Q: The target is a MarR family transcriptional regulator from Planococcaceae: MENLLFHEIHQKSRLAIKEVNEVLKGYELYSAQWSILFCLKQFGPMTQKEIWQYLNVEAPTVTRTVSKLEESGWAERKEGGDKRQRIVCLTAKAESKVAEIEERVTAIENGMLSYLGREEQQQLKALLKKIHSAERTEKDVTND

The starting minibinder is: SLERRVDETIQRTKRILIKQNPGADIEEIRSVIRAIEAFLRDPGVAPRDRKLLERLLRLARDFLADQEWLAAQ

Modelled complex:
């Protein structure tokens, strides 16, 4: 009972993924791949660490997904100022396709949000950003 | 150099937006917004950096609006 809020969040997340995956089929992509492409469009070039931190996804999963995107020509890795920092970028060929996908995904998402007014959508987004891991200290770890 | 200062602002802005901490420092967000706005007025900023700065400005303004709304509740 106390976790009904997260039950709703999980159900809506699965609904959104299902709807978006229908669009992505035409591009031979899956939601996980799209999440990375979307990050690269929004933030520009990113390290893999920045990607897995933003998406809350395991680092090995990001590595495998980026490798697949490179193999299919959607992304490439470039050297940053430090050769140990690999920077993931959209390929030039992918930029227009990613823009097209974003437009179609946005249309689907807007349809799912159509029962909410503009202000309700903005408030919901702000409230979701308050959800975070509880802060921990060394005292909390040892006091159990 | 201008290129270095632009890159530093880009990286600072990305760190703020990627971490998405609850109760993020509103003044730090405003600081990066002011820096981006100043660079966008500078004709010496490269077109590629200008495009990224415009995208980051939109994201930072959106994040600031959320944080200000939360603080007012």
């Amino acid at each position: 009972m106390e976790n009904l809020l997260f039950h709703e969040i999980h159900q809506k997340s699965r609904l959104a993924i299902k709807e978006v995956n229908e669009v992505l089929k035409g591009y031979e992509l899956y939601s996980a791949q799209w999440s990375i492409l979307f990050c690269l469009k929004q933030f520009g070039p990113m390290t893999q660490k920045e990607i897995w931190q933003y998406l809350n996804v395991e680092a090995p999963t990001v590595t495998r997904t980026v490798s697949k995107l490179e193999e299919s020509g959607w992304a490439e890795r470039k050297e940053g100022g430090d050769k140990r920092q690999r920077i993931v970028c959209l390929t030039a060929k992918a930029e227009s396709k990613v823009a097209e996908i974003e437009e179609r995904v946005t249309a689907i998402e807007n349809g799912m949000l159509s029962y909410l007014g503009r202000e309700e959508q903005q408030q919901l987004k702000a409230l979701l950003k308050k959800i975070h891991s509880a802060e921990r200290t060394e005292k909390d770890v040892t006091n159990d | 150099s201008l290129e270095r200062r632009v890159d530093e602002t880009i990286q600072r802005t990305k760190r703020i937006l990627i971490k998405q901490n609850p109760g993020a420092d509103i003044e730090e967000i405003r600081s990066v917004i002011r820096a981006i706005e100043a660079f966008l007025r500078d004709p010496g900023v490269a077109p590629r950096d200008r495009k990224l700065l415009e995208r980051l400005l939109r994201l930072a303004r959106d994040f600031l609006a959320d944080q200000e709304w939360l603080a007012a509740q």

A: All structures and outcomes here are computed predictions, not measurements.

Q: How should the binder mutations N21Y, R55Y and D66S fare against the starting reference?

A: Binding is likely impaired. Y21 gains packing on target H132, and Y55 replaces a like-charge pairing with a hydrogen bond to target K41. But S66 gives up salt bridges to target K125 and K129, and binder D62 loses its bridge to the latter, possibly outweighing those gains.

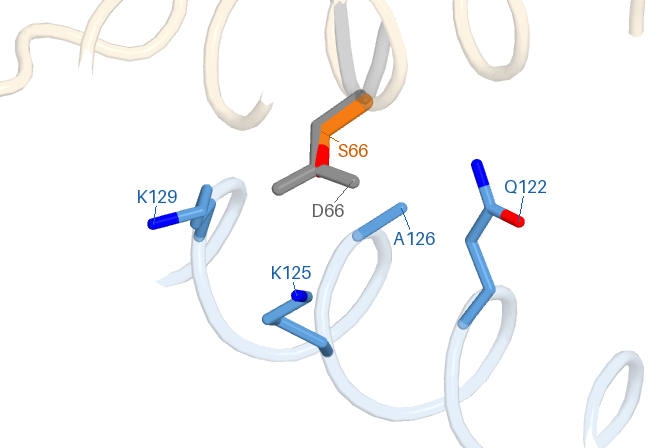
D66S near target K125 and K129, with the old side chain gray, the new orange and target residues blue. Throughout, dashed lines are the polar contacts of just the one model drawn; the text follows the consensus of the predictions, so the two can differ.

Q: Can I order L17F, D66K and L70A without losing binding?

A: No, binding likely drops. The binder cannot be placed reliably, so its new contacts are unknown. Plausibly, K66 repels target K125 and K129, while A70 sacrifices packing on target A126 and K130.

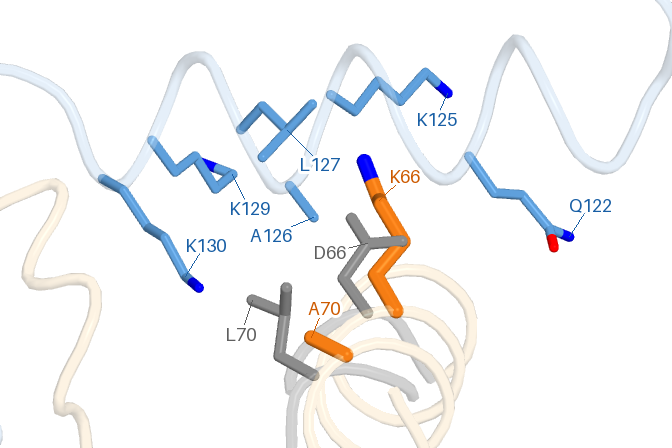
D66K and L70A near target K125, A126, K129 and K130.

Q: Do N21G, F63Q and W69F gain affinity?

A: No, predicted affinity is about unchanged. Q63 only grazes target K129, and F69 shifts from target A126 and L127 toward Q122. A new backbone hydrogen bond between binder Q20 and target H132 may compensate.

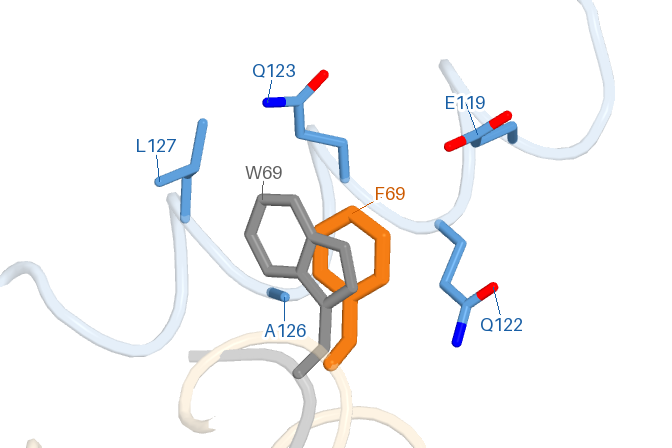
W69F near target Q122, Q123, A126 and L127.

Q: How do D62P, F63D and L70F affect affinity?

A: Modelled affinity decreases. D63 forms a salt bridge with target K129 and F70 adds packing there, but P62 loses the bridges to target K125 and K129. Proline may also distort the binder's helix 3.

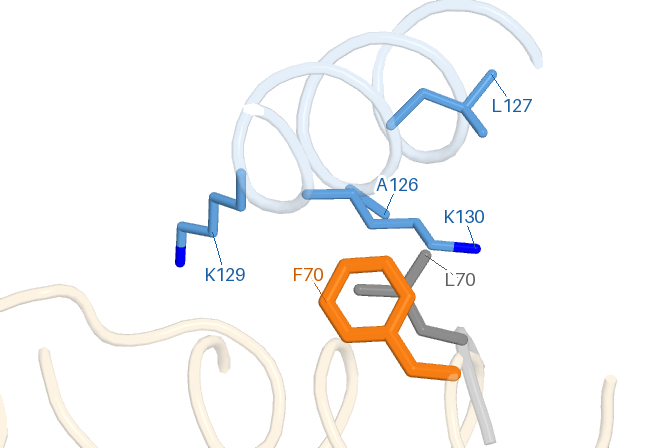
L70F near target A126, K129 and K130.

Q: What is your verdict on L52T, L59I and D62W?

A: Unfavourable; binding is expected to fall. I59 still rests on target Q42 and F43, but T52 has no lasting contact, and W62 trades its salt bridges for packing on target K125. Binder F63 and W69 also lose contacts, suggesting helix 3 sits less snugly.

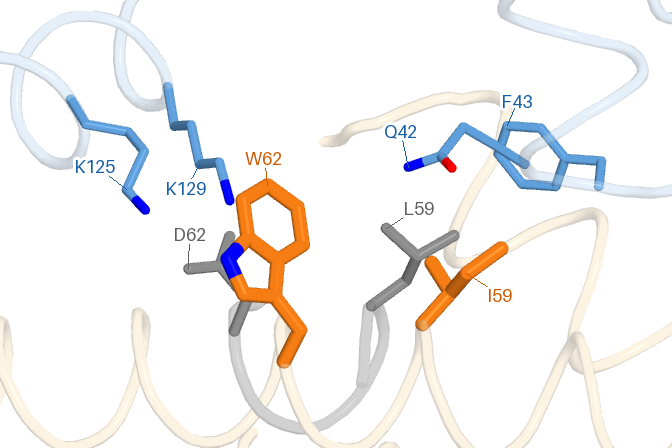
L59I and D62W near target Q42, F43, K125 and K129.

Q: Is a design with I18F, N21L and L52W predicted to bind better or worse?

A: Likely worse than the reference. F18 keeps isoleucine's partners, while L21 reaches target H132 and W52 target P45. However, binder K14 loses its salt bridge to target E50, perhaps because the added bulk shifts helix 1.

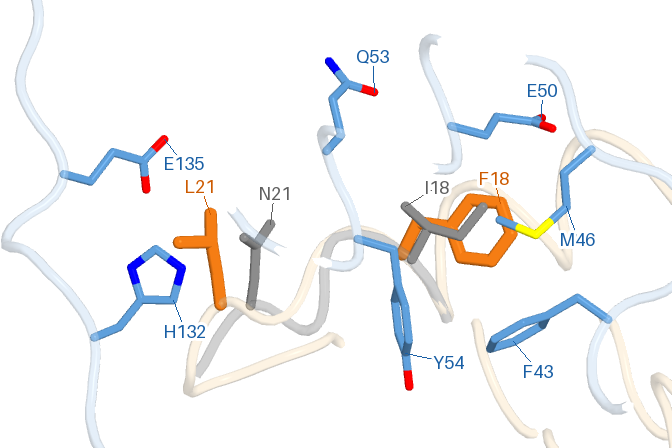
I18F and N21L near target F43, E50, Y54 and H132.

Q: What outcome do you expect from K14E, L59M and L70K?

A: Binding is likely greatly impaired. No dependable pose emerges, so any explanation is tentative: E14 would face the acidic target E50, and K70 the basic target K130, creating repulsion at both patches.

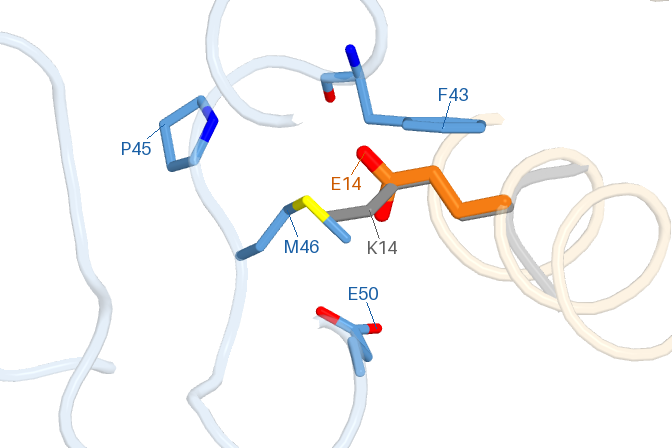
K14E laid onto the earlier pose, near target F43, P45 and E50.

Q: Can I order I10R, F63H and A65E without losing binding?

A: Yes, binding is predicted to improve, and this design becomes the reference. In helix 1, R10 hydrogen-bonds to the backbone of target F43 and P45, where isoleucine had no stable contact; arginine is a long donor suited to exposed carbonyls. In helix 3, H63 and E65 add hydrogen bonds to target K129 and Q122, respectively. Binder R55 also gains a salt bridge to target E102. No single mutation can take the credit.

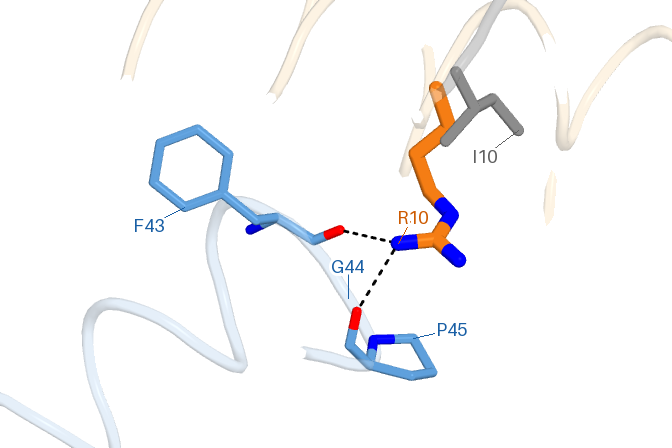
I10R near target F43, G44 and P45.

Q: Are R10I, W69A and L70A a gain in affinity?

A: No, they reduce predicted affinity. I10 cannot make arginine's hydrogen bonds, and the alanines strip much of the nonpolar surface that the end of helix 3 lays against target Q123, A126 and L127. Either loss could matter.

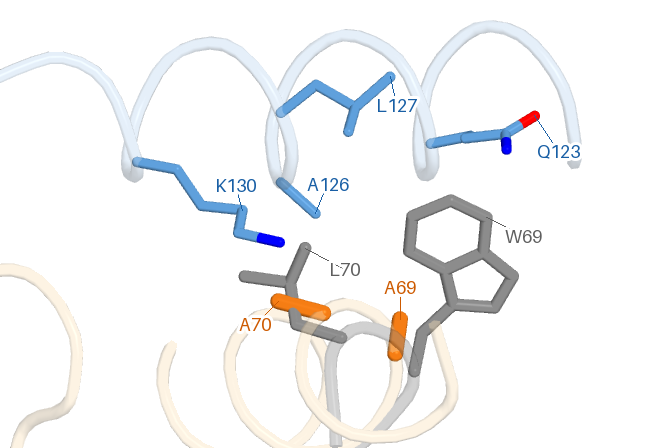
W69A and L70A near target Q123, A126, L127 and K130.

Q: Evaluate R10F, K14W and R55N.

A: Computed affinity decreases sharply. F10 loses the hydrogen bonds to the target backbone, W14 leaves target P45 and E50 for Q53 and Y54, and N55 loses the salt bridge to target E102. The replacement contacts apparently cannot match those of the long basic side chains.

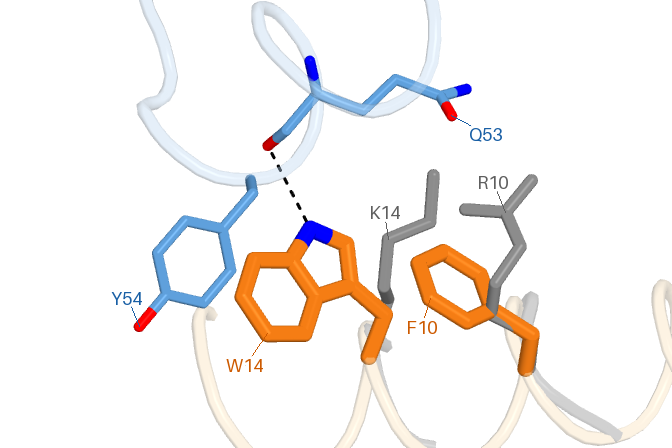
K14W and R10F with target Q53 and Y54, the old binder laid onto the new pose.

Q: What verdict would you give Q20N, N21Y and D66S?

A: Favourable; predicted binding goes up, and all three enter the reference. In the binder's loop, N20 makes only light contact, Y21 settles against target H132, and P22 gains packing on target K130. S66 exchanges its salt bridges for a hydrogen bond to target Q122. N21Y and D66S also appear in the unfavourable first design, so their effect seems to depend on the surrounding mutations, or is masked by them.

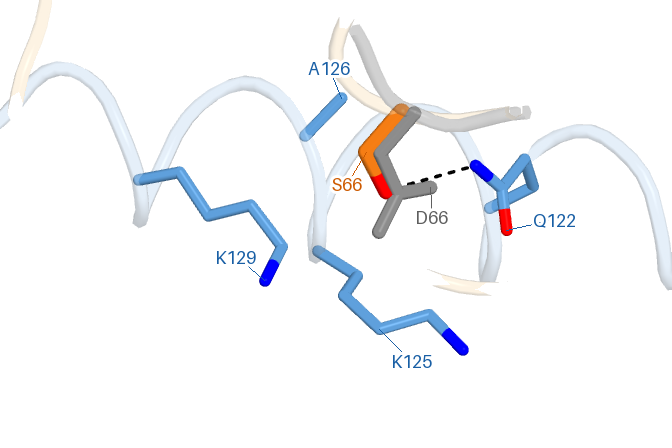
D66S near target Q122, K125, A126 and K129.

Q: How would a design with R10F, P22L and E65L compare with the reference?

A: It is predicted to bind far worse. L65 keeps packing on target Q122, but F10 forfeits the backbone hydrogen bonds, and neither L22 nor binder Y21 holds onto target H132. Proline may help shape that loop.

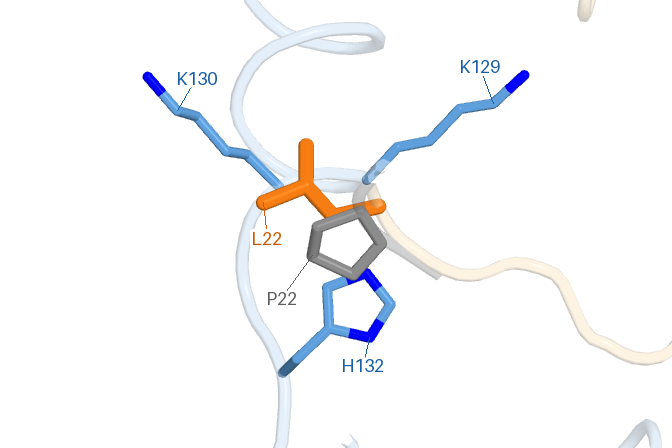
P22L near target K129, K130 and H132.

Q: Report the expected outcome of R10I, K19R and R48D.

A: Likely impaired relative to the reference. Binder positions 19 and 48 have little or no target contact before or after. Suspicion therefore falls on losing R10's hydrogen bonds, along with binder R55's bridge to target E102.

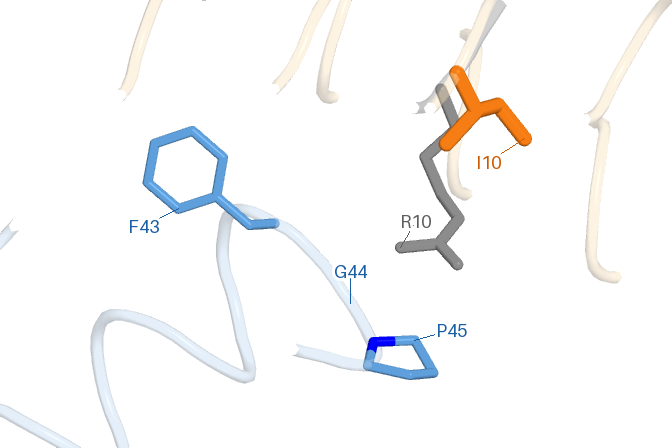
R10I near target F43, G44 and P45.

Q: Can I order I18R, R48K and L70V without worrying about binding?

A: No, binding likely drops steeply, and the pose is too uncertain to read. In the reference, binder I18 nestles against target E50, Q53 and Y54, where arginine may not fit. V70 may also be too short to cover target A126, L127 and K130.

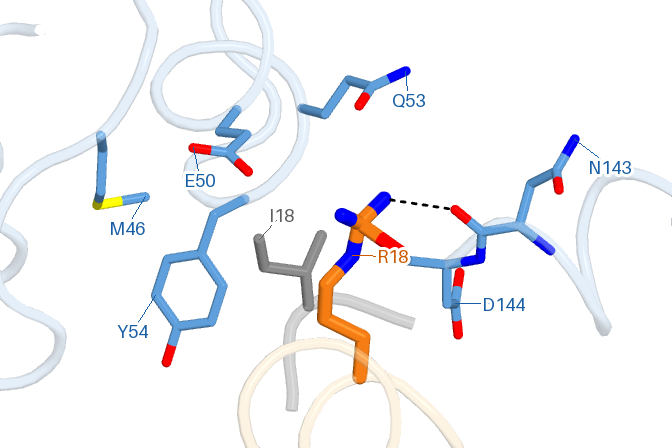
I18R near target M46, E50, Q53 and Y54.

Q: Do R10V, L52R and R55Y raise affinity?

A: No, modelled affinity falls greatly. V10 loses the hydrogen bonds to the target backbone, and R52 abandons leucine's packing on target F43 and G44. Y55 hydrogen-bonds to target K41 but cannot form a salt bridge with target E102. Together they appear to loosen this whole patch.

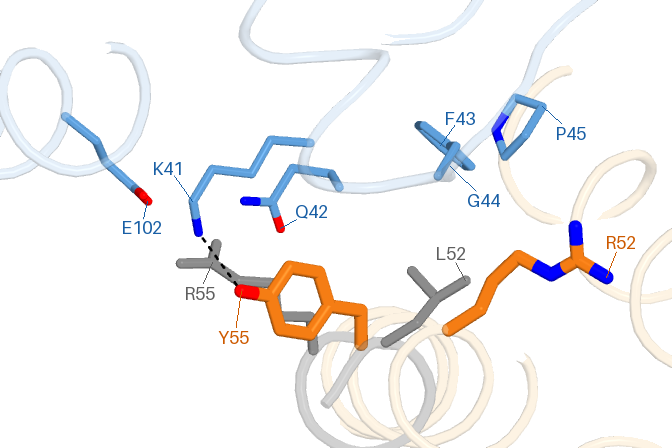
R55Y and L52R near target K41, F43, G44 and E102.

Q: Evaluate the effect of D7E, K51E and L59M.

A: Predicted affinity increases, making this the reference. E51 forms a salt bridge with target K41, plausibly helpful because that lysine lies close to the binder's positive R55. Flexible M59 spans target Q42 and F43, where leucine covered only F43. Position 7 still has no lasting contact, though the individual effects are not separated.

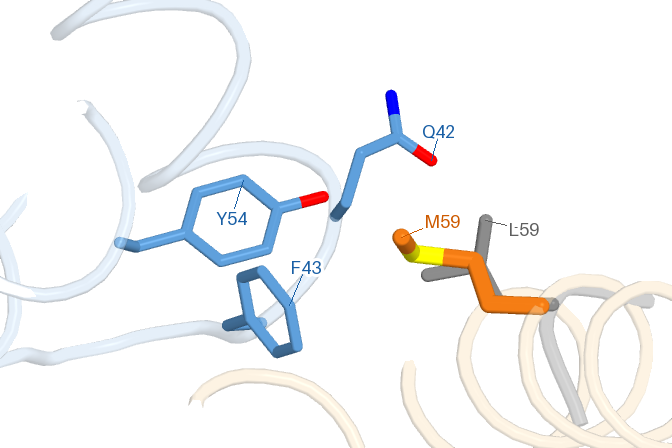
L59M near target Q42, F43 and Y54.

Q: What is the verdict on R10A, L52Y and Q67V?

A: Strongly unfavourable; expected binding goes far down. A10 loses the backbone hydrogen bonds, Y52 only brushes target F43 and G44, and V67 drops a faint contact with target K129. A looser hold around target F43 is the likeliest reason.

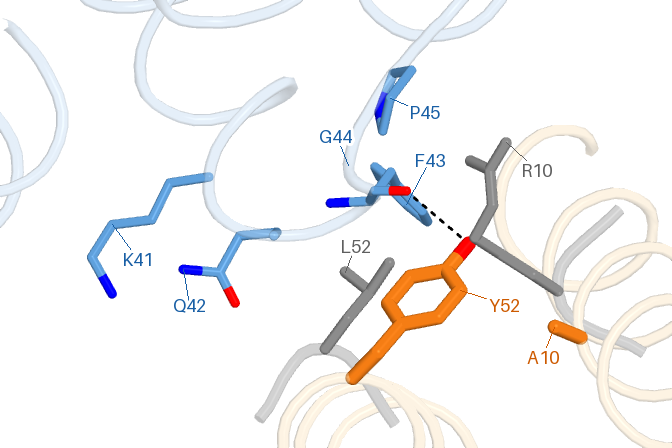
L52Y and R10A near target F43, G44 and P45.

Q: Which design is best overall?

A: The one carrying D7E, I10R, Q20N, N21Y, K51E, L59M, F63H, A65E and D66S. It is predicted to bind far better than the start, with a confidently modelled interface: SLERRVEETRQRTKRILIKNYPGADIEEIRSVIRAIEAFLRDPGVAPRDRELLERLLRMARDHLESQEWLAAQ

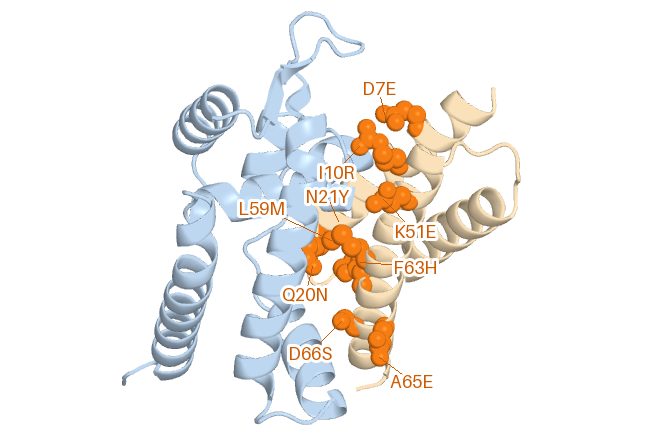
The final complex, with the target pale blue, the binder pale orange and side chains that differ from the start as orange spheres.

Q: What does this target want from a binder?

A: In helix 1, the predictions favour arginine at 10 to hydrogen-bond to the backbone of target F43 and P45; every design replacing it fares worse, though always alongside other mutations. They also favour lysine at 14 opposite target E50, and isoleucine at 18 against target Y54.

Target F43 is best surrounded by the binder's nonpolar L17, L52, L56 and M59, with E51 and R55 pairing nearby with target K41 and E102. In the loop, the rings of Y21 and P22 suit target H132.

Further along helix 3, the predictions favour an acid at 62 for target K125, a hydrogen-bonding ring at 63 for target K129, and bulky W69 and L70 over target A126 and L127. Position 66 can do without its charge in a suitable context.

They argue against lysine at 70 or glutamate at 14 facing like charges, proline within helix 3, larger side chains at 18 or 52, and trimming 69 and 70, though each warning rests on combined mutations.